User: A tyrosine sits in a loop of the divalent ion tolerance protein CutA from Alphaproteobacteria, at the site this nanobody is modelled against. How does the nanobody meet it?

The target is: MSGHAETPALIWCPFPDEESALSAVNTLLDEGLAACGNLLPGMTSVFVWNGEKDTAREFGLLVKTNAALLDAAVGRLAELHPYETPAVLGWRCDAGAPDTVAWLARIGAPQC

The starting nanobody is: QVQLVESGGGLVQAGGSLTLSCVASGRTFSIIAMGWFRQAPGKEREFVAAITWKNGWTNYADSVKGRFTISRDDAKNTVYLQMNSLKPEETAVYYCAALVRPGSLTRPDSYDYWGQGTQVTVSS

The two are predicted to dock like this:
């Protein structure tokens, strides 16, 4: 209903290294698609590749944005990502602290 | 399967330059990234540089930043390592490696395919 465009949203994506994740989130910030990104080292990914279970050491990236920008931010992150088919997933937040909600709602809004 | 063949190693004076090449063949469509690693006698294999295939993203070990450049030629399935301002401690066998599944660019255990290695010797 009202406030749909201002609803906070998050994006999760593994990366092969810290520098590529940092470069990607900085580009999203520069382009007004996100307000923040958290880089999480020391992640072990478990997956199936060519029919076999496997593991890898990766970096996690958590991006903070809003619902109005979510589809654009997901698409842009996939373009920036070093993998051909990166696992980029986003979702809208059901709740947030009032000051956090207000902060994320201002991404991409005209000022003054 | 991916096969990798390095070339361009040799003897060079300290402060000199050398370009290494690595040609990939076989199932090259599966390559996510190519990396260069090196191993000095008595030491473990260490990361030097990597480049991703999709968008050309590069990663360098701190010890070589500003002196080494990794690049690629998609048409030839070839990766290059330009090494400038070489130091005697960079004497090692240099290995090309291919990443074909998700994983860290900087860890040797992420790479499934390796070349035979090419010797680089930097004399003082």
């Amino acid at each position: 209903m009202s406030g749909h465009a201002e609803t906070p949203a998050l994006i999760w994506c593994p990366f092969p290294d810290e520098e590529s994740a940092l470069s990607a989130v900085n580009t999203l910030l520069d382009e007004g698609l996100a307000a923040c990104g958290n880089l999480l080292p020391g992640m072990t990914s478990v997956f199936v590749w060519n029919g076999e279970k496997d593991t890898a050491r990766e970096f996690g990236l958590l991006v903070k944005t809003n619902a109005a920008l979510l589809d654009a931010a997901v698409g842009r992150l996939a373009e920036l990502h070093p993998y051909e088919t990166p696992a980029v997933l986003g979702w809208r937040c059901d709740a947030g602290a009032p000051d956090t909600v207000a902060w994320l709602a201002r991404i991409g809004a005209p000022q003054c | 399967q991916v096969q990798l063949v390095e070339s361009g190693g040799g003897l060079v004076q300290a402060g000199g330059s050398l370009t290494l090449s690595c040609v990939a063949s076989g199932r090259t469509f599966s390559i996510i990234a190519m990396g260069w690693f090196r191993q000095a006698p008595g030491k473990e294999r260490e990361f030097v540089a990597a480049i991703t295939w999709k968008n050309g993203w590069t990663n360098y070990a701190d010890s070589v930043k500003g002196r080494f450049t990794i690049s690629r030629d998609d048409a030839k399935n070839t990766v290059y390592l330009q090494m400038n301002s070489l130091k005697p401690e960079e004497t090692a066998v240099y290995y090309c490696a291919a990443l074909v599944r998700p994983g860290s660019l900087t860890r040797p255990d992420s790479y499934d395919y390796w070349g035979q290695g090419t010797q680089v010797t930097v004399s003082s």

Model: All structures here are predictions, and effects on binding are computed from them, not measured. Numbering runs sequentially along each chain, without an antibody scheme.

That tyrosine, the target's Tyr83, touches the binder's Ile32 in CDR1 and Pro102 in CDR3. CDR2 meets the same target loop and the stretch from Asp17 to Ser23, while CDR3 extends to the strands carrying the target's Trp49, Asp54 and Arg57. Each round is compared with the parent sequence, meaning the best design so far.

User: What does Ser104Gly do in the binder's CDR3?

Model: It is predicted to bind worse. Ser104 makes a backbone-to-backbone hydrogen bond with the target's Arg57, and the glycine variant cannot be placed reliably. Glycine could make the same bond, so the cost may come from a more flexible loop.

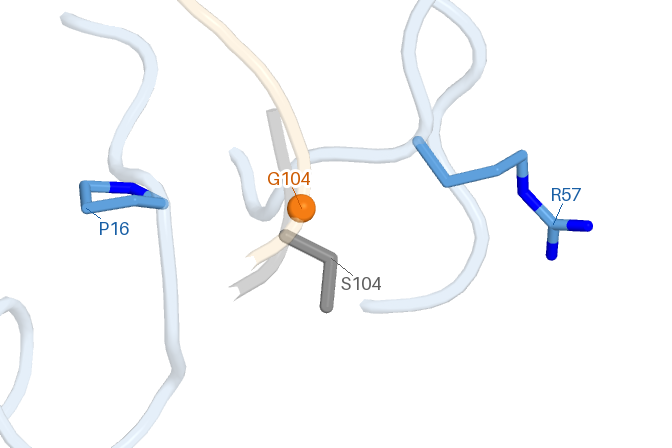
Ser104Gly beside the target's Pro16 and Arg57, with old side chains in gray, new ones in orange and target residues in blue. Only one of the repeated predictions is pictured each time, with dashes for its possible hydrogen bonds; the text counts only contacts that most of the models share.

User: And Ser104Asp?

Model: Predicted affinity is higher, and Asp104 enters the parent sequence. It keeps the backbone hydrogen bond and now also rests against the target's Arg57. A negative charge plausibly suits this spot, where the binder's Arg107 lies close to that positively charged target residue.

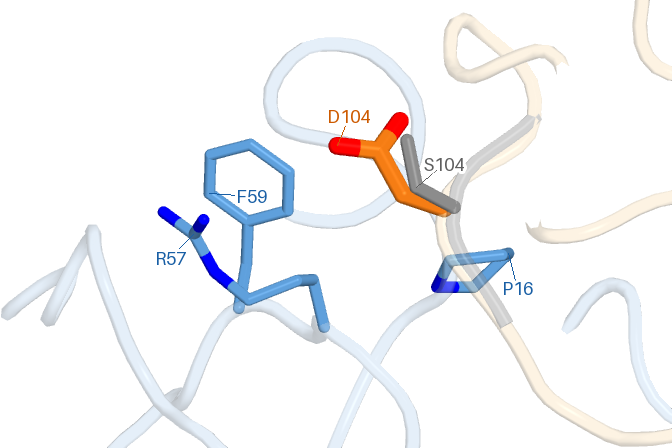
Ser104Asp with the target's Pro16, Arg57 and Phe59.

User: What about Lys54Val in CDR2?

Model: The modelled interaction gets much weaker. Lys54 hydrogen bonds to the target's backbone at Ala78, His81 and Tyr83 and lies against Pro82. The variant has no dependable placement, probably because a short, nonpolar valine cannot replace an amino group reaching toward backbone oxygens at the end of a helix.

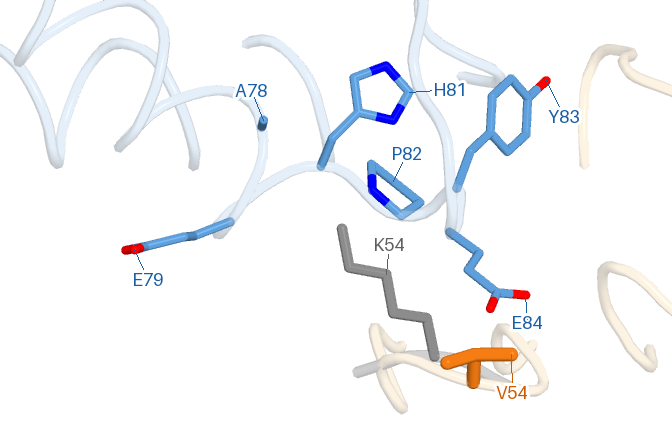
Lys54Val near the target's Ala78, His81, Pro82 and Tyr83.

User: How does Pro102Leu fare in CDR3?

Model: It is predicted to be very damaging. Pro102 nestles among the target's aromatic Phe47, Trp49 and Tyr83, whereas with leucine the complex is uncertain. Both residues are hydrophobic, which suggests that proline's compact ring or its restraint on the backbone is what counts.

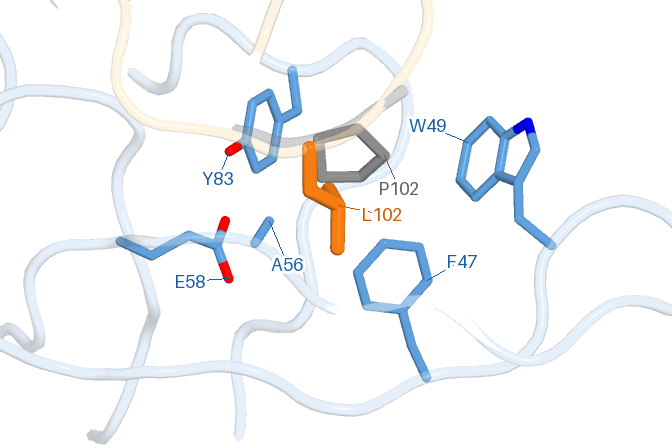
Pro102Leu among the target's Phe47, Trp49 and Tyr83.

User: What happens with Asp104Arg?

Model: Predicted affinity is far lower. Asp104 lies against the target's Arg57 and bonds to its backbone, but no convincing arrangement emerges with arginine. Reversing the charge probably brings repulsion from both Arg57 and the binder's own Arg107, and the extra bulk may add to it.

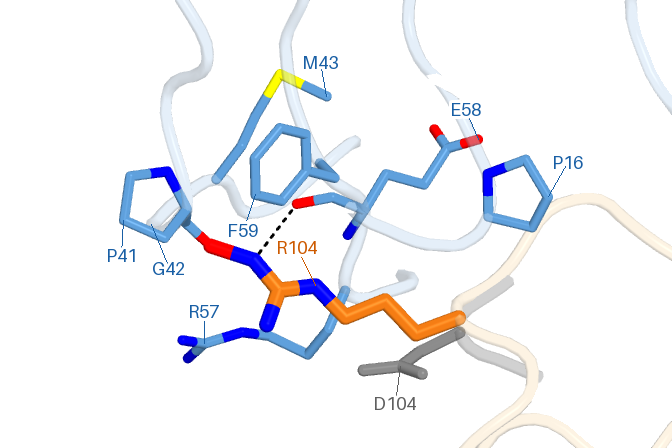
Asp104Arg with the target's Pro16, Arg57, Glu58 and Phe59.

User: Suppose CDR3 takes Val100Pro, Arg101His, Pro102Glu and Gly103Leu together.

Model: That set is computed to be highly unfavorable. In the parent sequence, Val100 grazes the target's Trp49, Arg101 lies against Trp49 and forms a salt bridge with Asp54, Pro102 meets the aromatic cluster, and the Gly103 backbone bonds to Tyr83. The variant's contacts cannot be trusted. Removing a positive charge and putting a carboxylate among aromatic rings could both hurt, but no single mutation can be blamed.

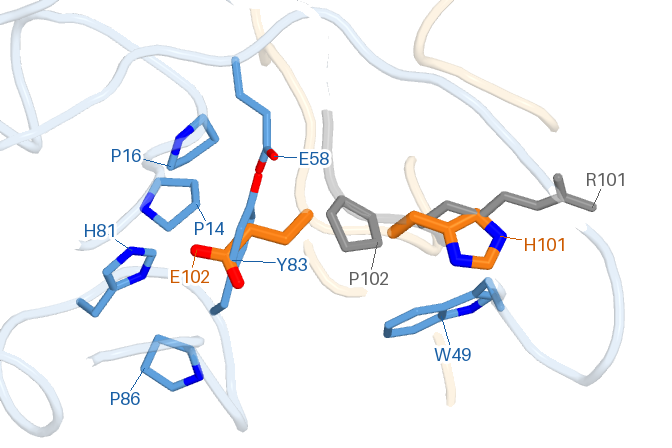
Pro102Glu and Arg101His, overlaid on the parent's pose, near the target's Trp49, Glu58 and Tyr83.

User: What does Gly103Glu do alone?

Model: The variant is predicted to bind much worse. Gly103 hydrogen bonds through its backbone to the target's Tyr83, and with glutamate the nanobody finds no well-defined position. A long acidic side chain may be a poor fit beside strands that carry the target's Asp54 and Glu58.

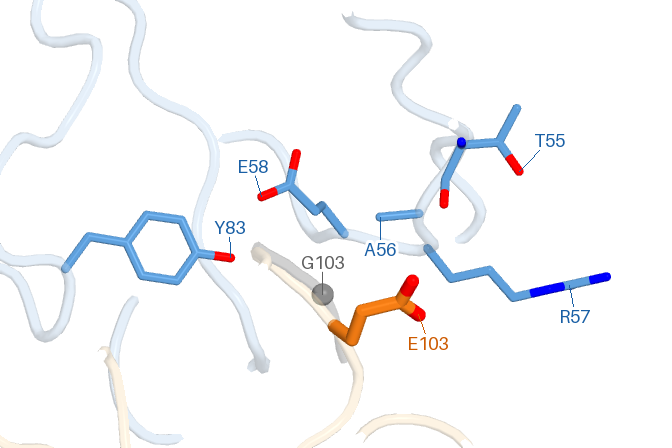
Gly103Glu beside the target's Ala56, Arg57, Glu58 and Tyr83.

User: And Arg101Leu with Gly103Trp?

Model: The pair is predicted to be severely damaging. Leucine cannot reproduce Arg101's salt bridge to the target's Asp54, and tryptophan may crowd the place where Gly103 bonds to Tyr83. Either could be responsible, and there is no reliable model of the variant complex to consult.

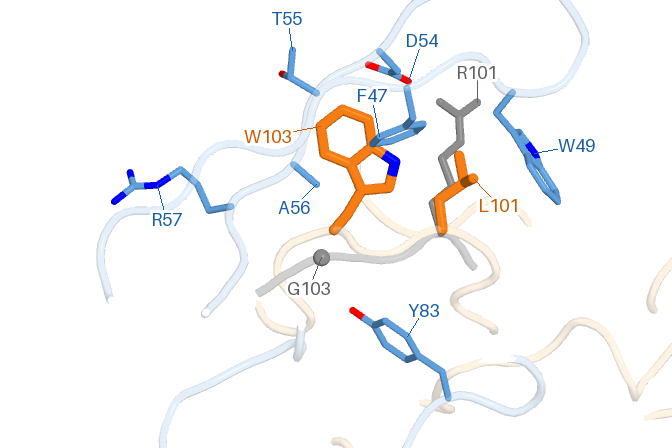
Gly103Trp and Arg101Leu with the target's Trp49, Asp54, Ala56 and Tyr83.

User: And Arg101Lys with Gly103Asn?

Model: The modelled interaction gets stronger, and both mutations are carried forward. Lys101 keeps the salt bridge to the target's Asp54 and the contact with Trp49, though it fits less closely against Asp54. Asn103 retains the backbone bond to Tyr83, touches Ala56 and adds a hydrogen bond to the backbone of Arg57. Meanwhile the binder's Pro102 loses touch with Phe47. The neutral amide's new contacts are a plausible source of the gain, but neither mutation is tested alone.

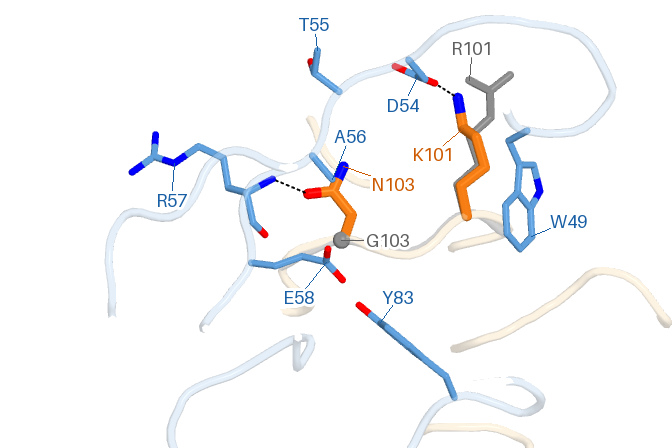
Gly103Asn and Arg101Lys with the target's Trp49, Asp54, Ala56, Arg57 and Tyr83.

User: What comes of Thr52Val and Trp57Phe in CDR2, plus Leu105Met and Ser110Gly in CDR3?

Model: The combination is predicted to be advantageous and becomes the parent sequence. Val52 touches the target's Pro82, as threonine does. Phe57 stays against the helix at Glu19, Ser20 and Ser23, giving up tryptophan's hydrogen bond to Asp17 and its contact with Pro82. Met105 keeps the backbone bond and contact with the target's Pro16 and also reaches Asp17. Position 110 has no lasting target contact before or after.

Elsewhere, the binder's Asn59 gains contact with Glu19, while its Lys54 loses contact with Pro82. The benefit may reflect a better overall fit and cannot be assigned to one mutation.

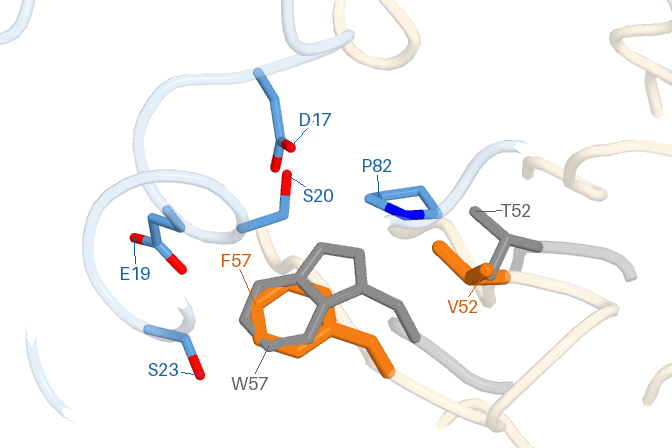
Trp57Phe and Thr52Val with the target's Asp17, Glu19, Ser20, Ser23 and Pro82.

User: How does Lys54Phe compare?

Model: Its predicted affinity is much lower. Phenylalanine's ring cannot donate lysine's hydrogen bonds to the target's backbone at Ala78, His81 and Tyr83, and the binding geometry becomes uncertain. Together with the valine result, this points to a need for lysine's polar tip, whatever the size of the hydrophobic replacement.

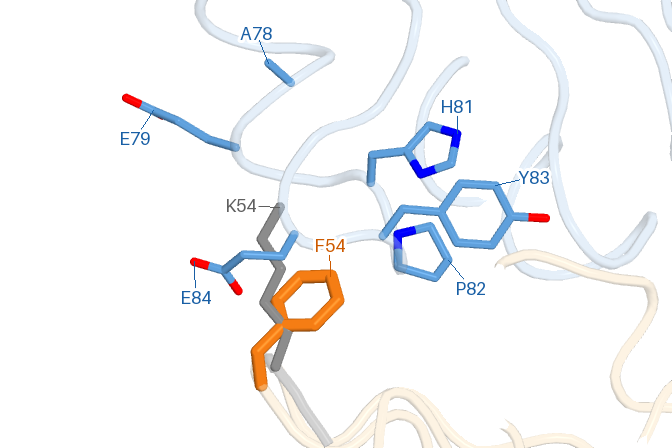
Lys54Phe, overlaid on the parent's pose, near the target's Ala78, His81 and Tyr83.

User: What about a round combining Lys54Arg, Pro102Leu, Asn103Trp and Asp104Trp?

Model: It is computed to be strongly unfavorable, and no trustworthy complex results. The mutations replace the residues bonding to the target's backbone around His81, touching Trp49 and Tyr83, and following the strand from Ala56 to Phe59. Pro102Leu is already damaging alone in an earlier prediction, and adjacent tryptophans may overcrowd the strand. Whether arginine could serve at binder position 54 remains open.

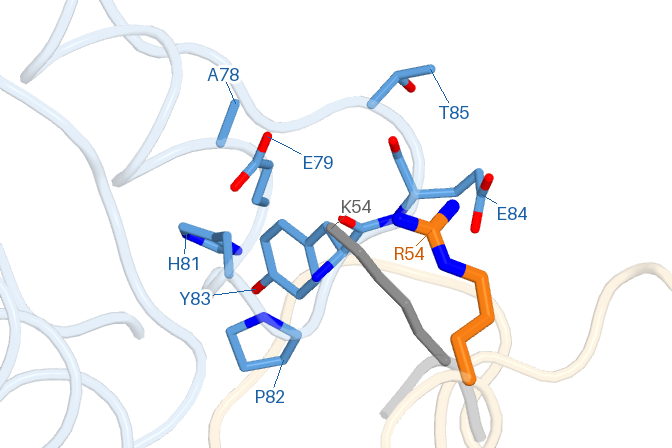
Lys54Arg, overlaid on the parent's pose, near the target's Ala78, His81, Tyr83 and Glu84.

User: What does Lys101Tyr do?

Model: It is predicted to bind far worse. Tyr101 still lies against the target's Trp49, but the salt bridge with Asp54 is gone. Arginine and lysine both make that bridge, so positive charge appears to be the important property here, and an aromatic contact does not make up for it.

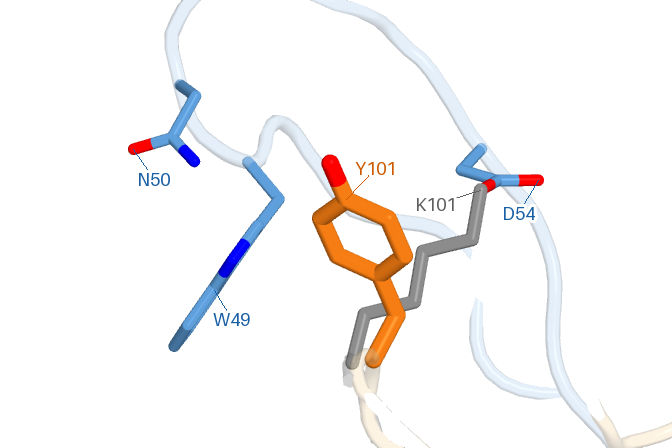
Lys101Tyr beside the target's Trp49, Asn50 and Asp54.

User: And Phe57Val in the binder's CDR2?

Model: The modelled interaction weakens sharply. Valine still touches the target's Ser20 and Ser23 but no longer Glu19, which also loses its salt bridge to the binder's framework Lys65. New contacts from the binder's Ile32 to Pro82 and Lys54 to His81 do not compensate. A broad ring, whether phenylalanine or tryptophan, seems to cover this helix better.

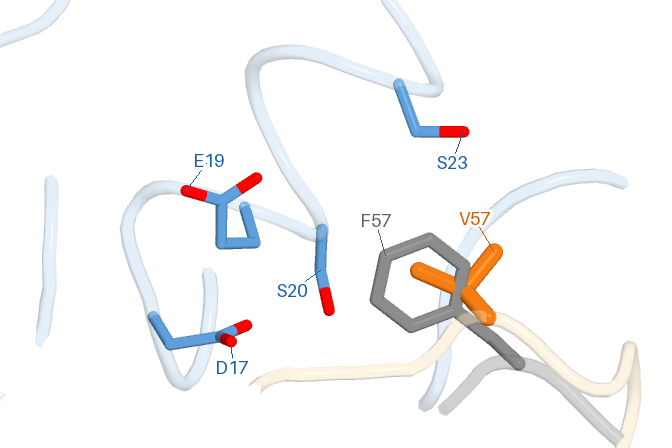
Phe57Val with the target's Asp17, Glu19, Ser20 and Ser23.

User: How does Asp104Pro turn out?

Model: It is predicted to be highly damaging. In this parent sequence, Asp104 touches the target's Arg57 and Phe59 and pairs with the Arg57 backbone. The proline variant cannot be positioned with confidence. Proline removes both the negative charge and the backbone amide hydrogen, and its ring may distort the pairing.

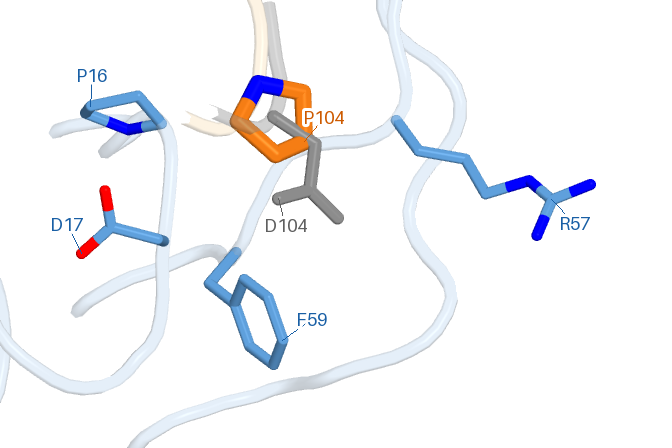
Asp104Pro near the target's Pro16, Asp17, Arg57 and Phe59.

User: What if Val52Tyr comes with Asp104Gly?

Model: Predicted affinity drops a long way, and the arrangement of the complex is unclear. Tyrosine may be too large where Val52 meets the target's Pro82, while glycine leaves no side chain to lie against Arg57 and Phe59. Glycine at 104 is also computed to be unfavorable in the starting design, but this round cannot separate the two effects.

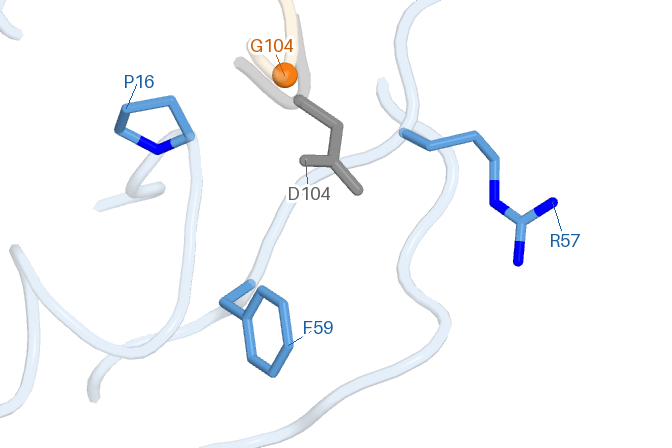
Asp104Gly with the target's Pro16, Arg57 and Phe59.

User: And Val52Met alone?

Model: That mutation is computed to be very unfavorable. Methionine keeps valine's contact with the target's Pro82 and extends to Pro16 and Tyr83. The binder's Lys54 regains Pro82, while its Asn59 stops resting against Glu19. These contacts do not readily explain so large a loss, though a longer side chain might push CDR2 out of its preferred fit.

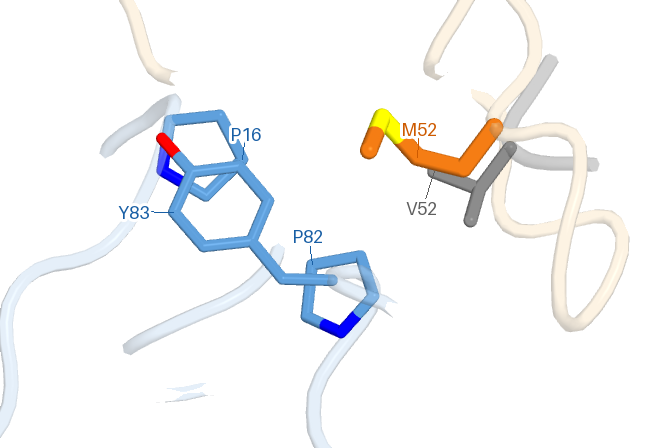
Val52Met among the target's Pro16, Pro82 and Tyr83.

User: What does Asn59His do in CDR2?

Model: The nanobody is predicted to bind much worse. Asn59 hydrogen bonds to the target's Asp17 and touches Glu19. Histidine keeps that touch but moves its hydrogen bond to Glu19, and the salt bridge from the binder's Lys65 disappears. It may be abandoning Asp17 only to compete with Lys65 for Glu19.

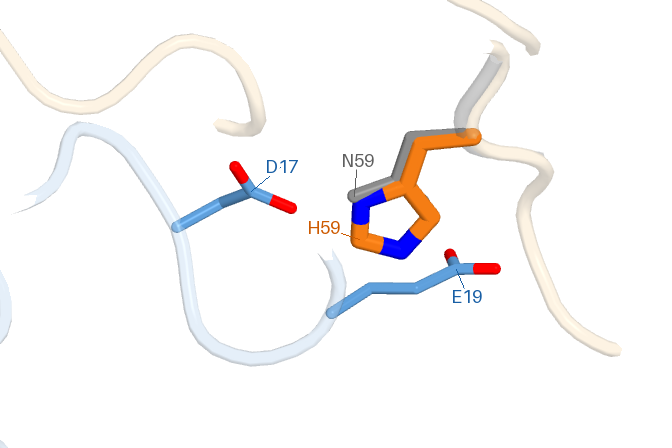
Asn59His beside the target's Asp17 and Glu19.

User: How about Asn55Leu in the same loop?

Model: The modelled interaction becomes far weaker. Asn55 hydrogen bonds to the backbone of the target's Leu80, whereas leucine only leans against that residue. The two side chains are similar in size, so the lost polar bond is the likely cause.

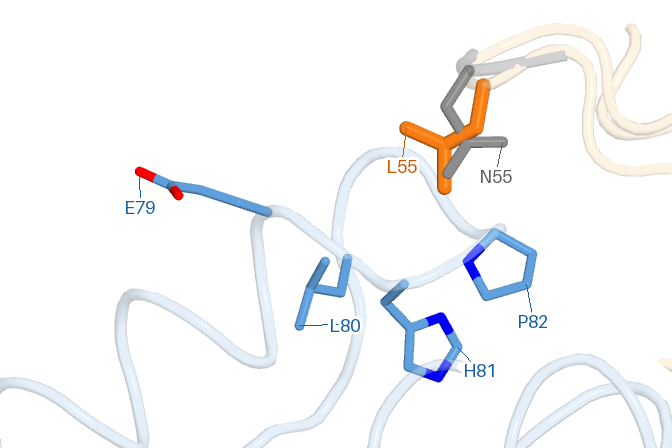
Asn55Leu with the target's Glu79, Leu80, His81 and Pro82.

User: Which design comes out best overall?

Model: It is the one carrying Thr52Val, Trp57Phe, Arg101Lys, Gly103Asn, Ser104Asp, Leu105Met and Ser110Gly. It is predicted to bind far better than the starting nanobody, with moderate confidence in the modelled interface.

Its sequence is: QVQLVESGGGLVQAGGSLTLSCVASGRTFSIIAMGWFRQAPGKEREFVAAIVWKNGFTNYADSVKGRFTISRDDAKNTVYLQMNSLKPEETAVYYCAALVKPNDMTRPDGYDYWGQGTQVTVSS

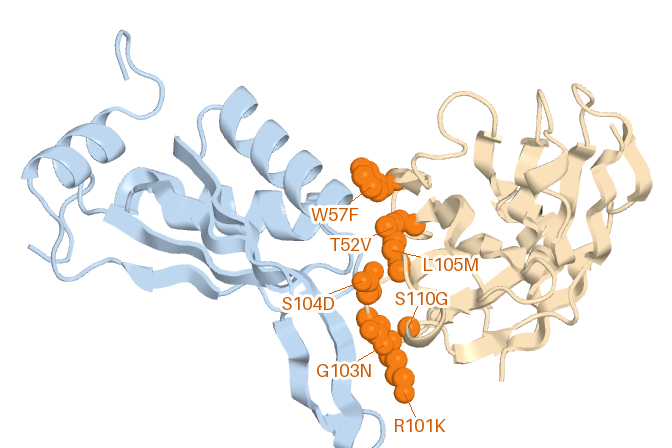
The whole final complex, with the target in pale blue, the binder in pale orange and side chains that differ from the start as orange spheres.

User: What does this target want from a binder?

Model: In CDR2, the predictions favor hydrogen bond donors, Lys54 and Asn55, facing the target's backbone between Ala78 and Tyr83. They also favor a compact residue at binder position 52 against Pro82, an aromatic ring at 57 across the helix, and Asn59 bonding to Asp17 while the framework's Lys65 pairs with Glu19.

In CDR3, they favor a positive charge at 101 for the target's Asp54, proline at 102 against Trp49 and Tyr83, and aspartate at 104 along Arg57. The binder's Asn103 and Met105 add contacts with the target's strand and Asp17 respectively, though their support comes only from combined mutations.

The changes to avoid, by these predictions, are hydrophobic replacements at binder positions 54 and 55, long or bulky residues at 52, a small one at 57, histidine at 59, loss of charge at 101, leucine at 102, glutamate at 103, and glycine, proline or arginine at 104.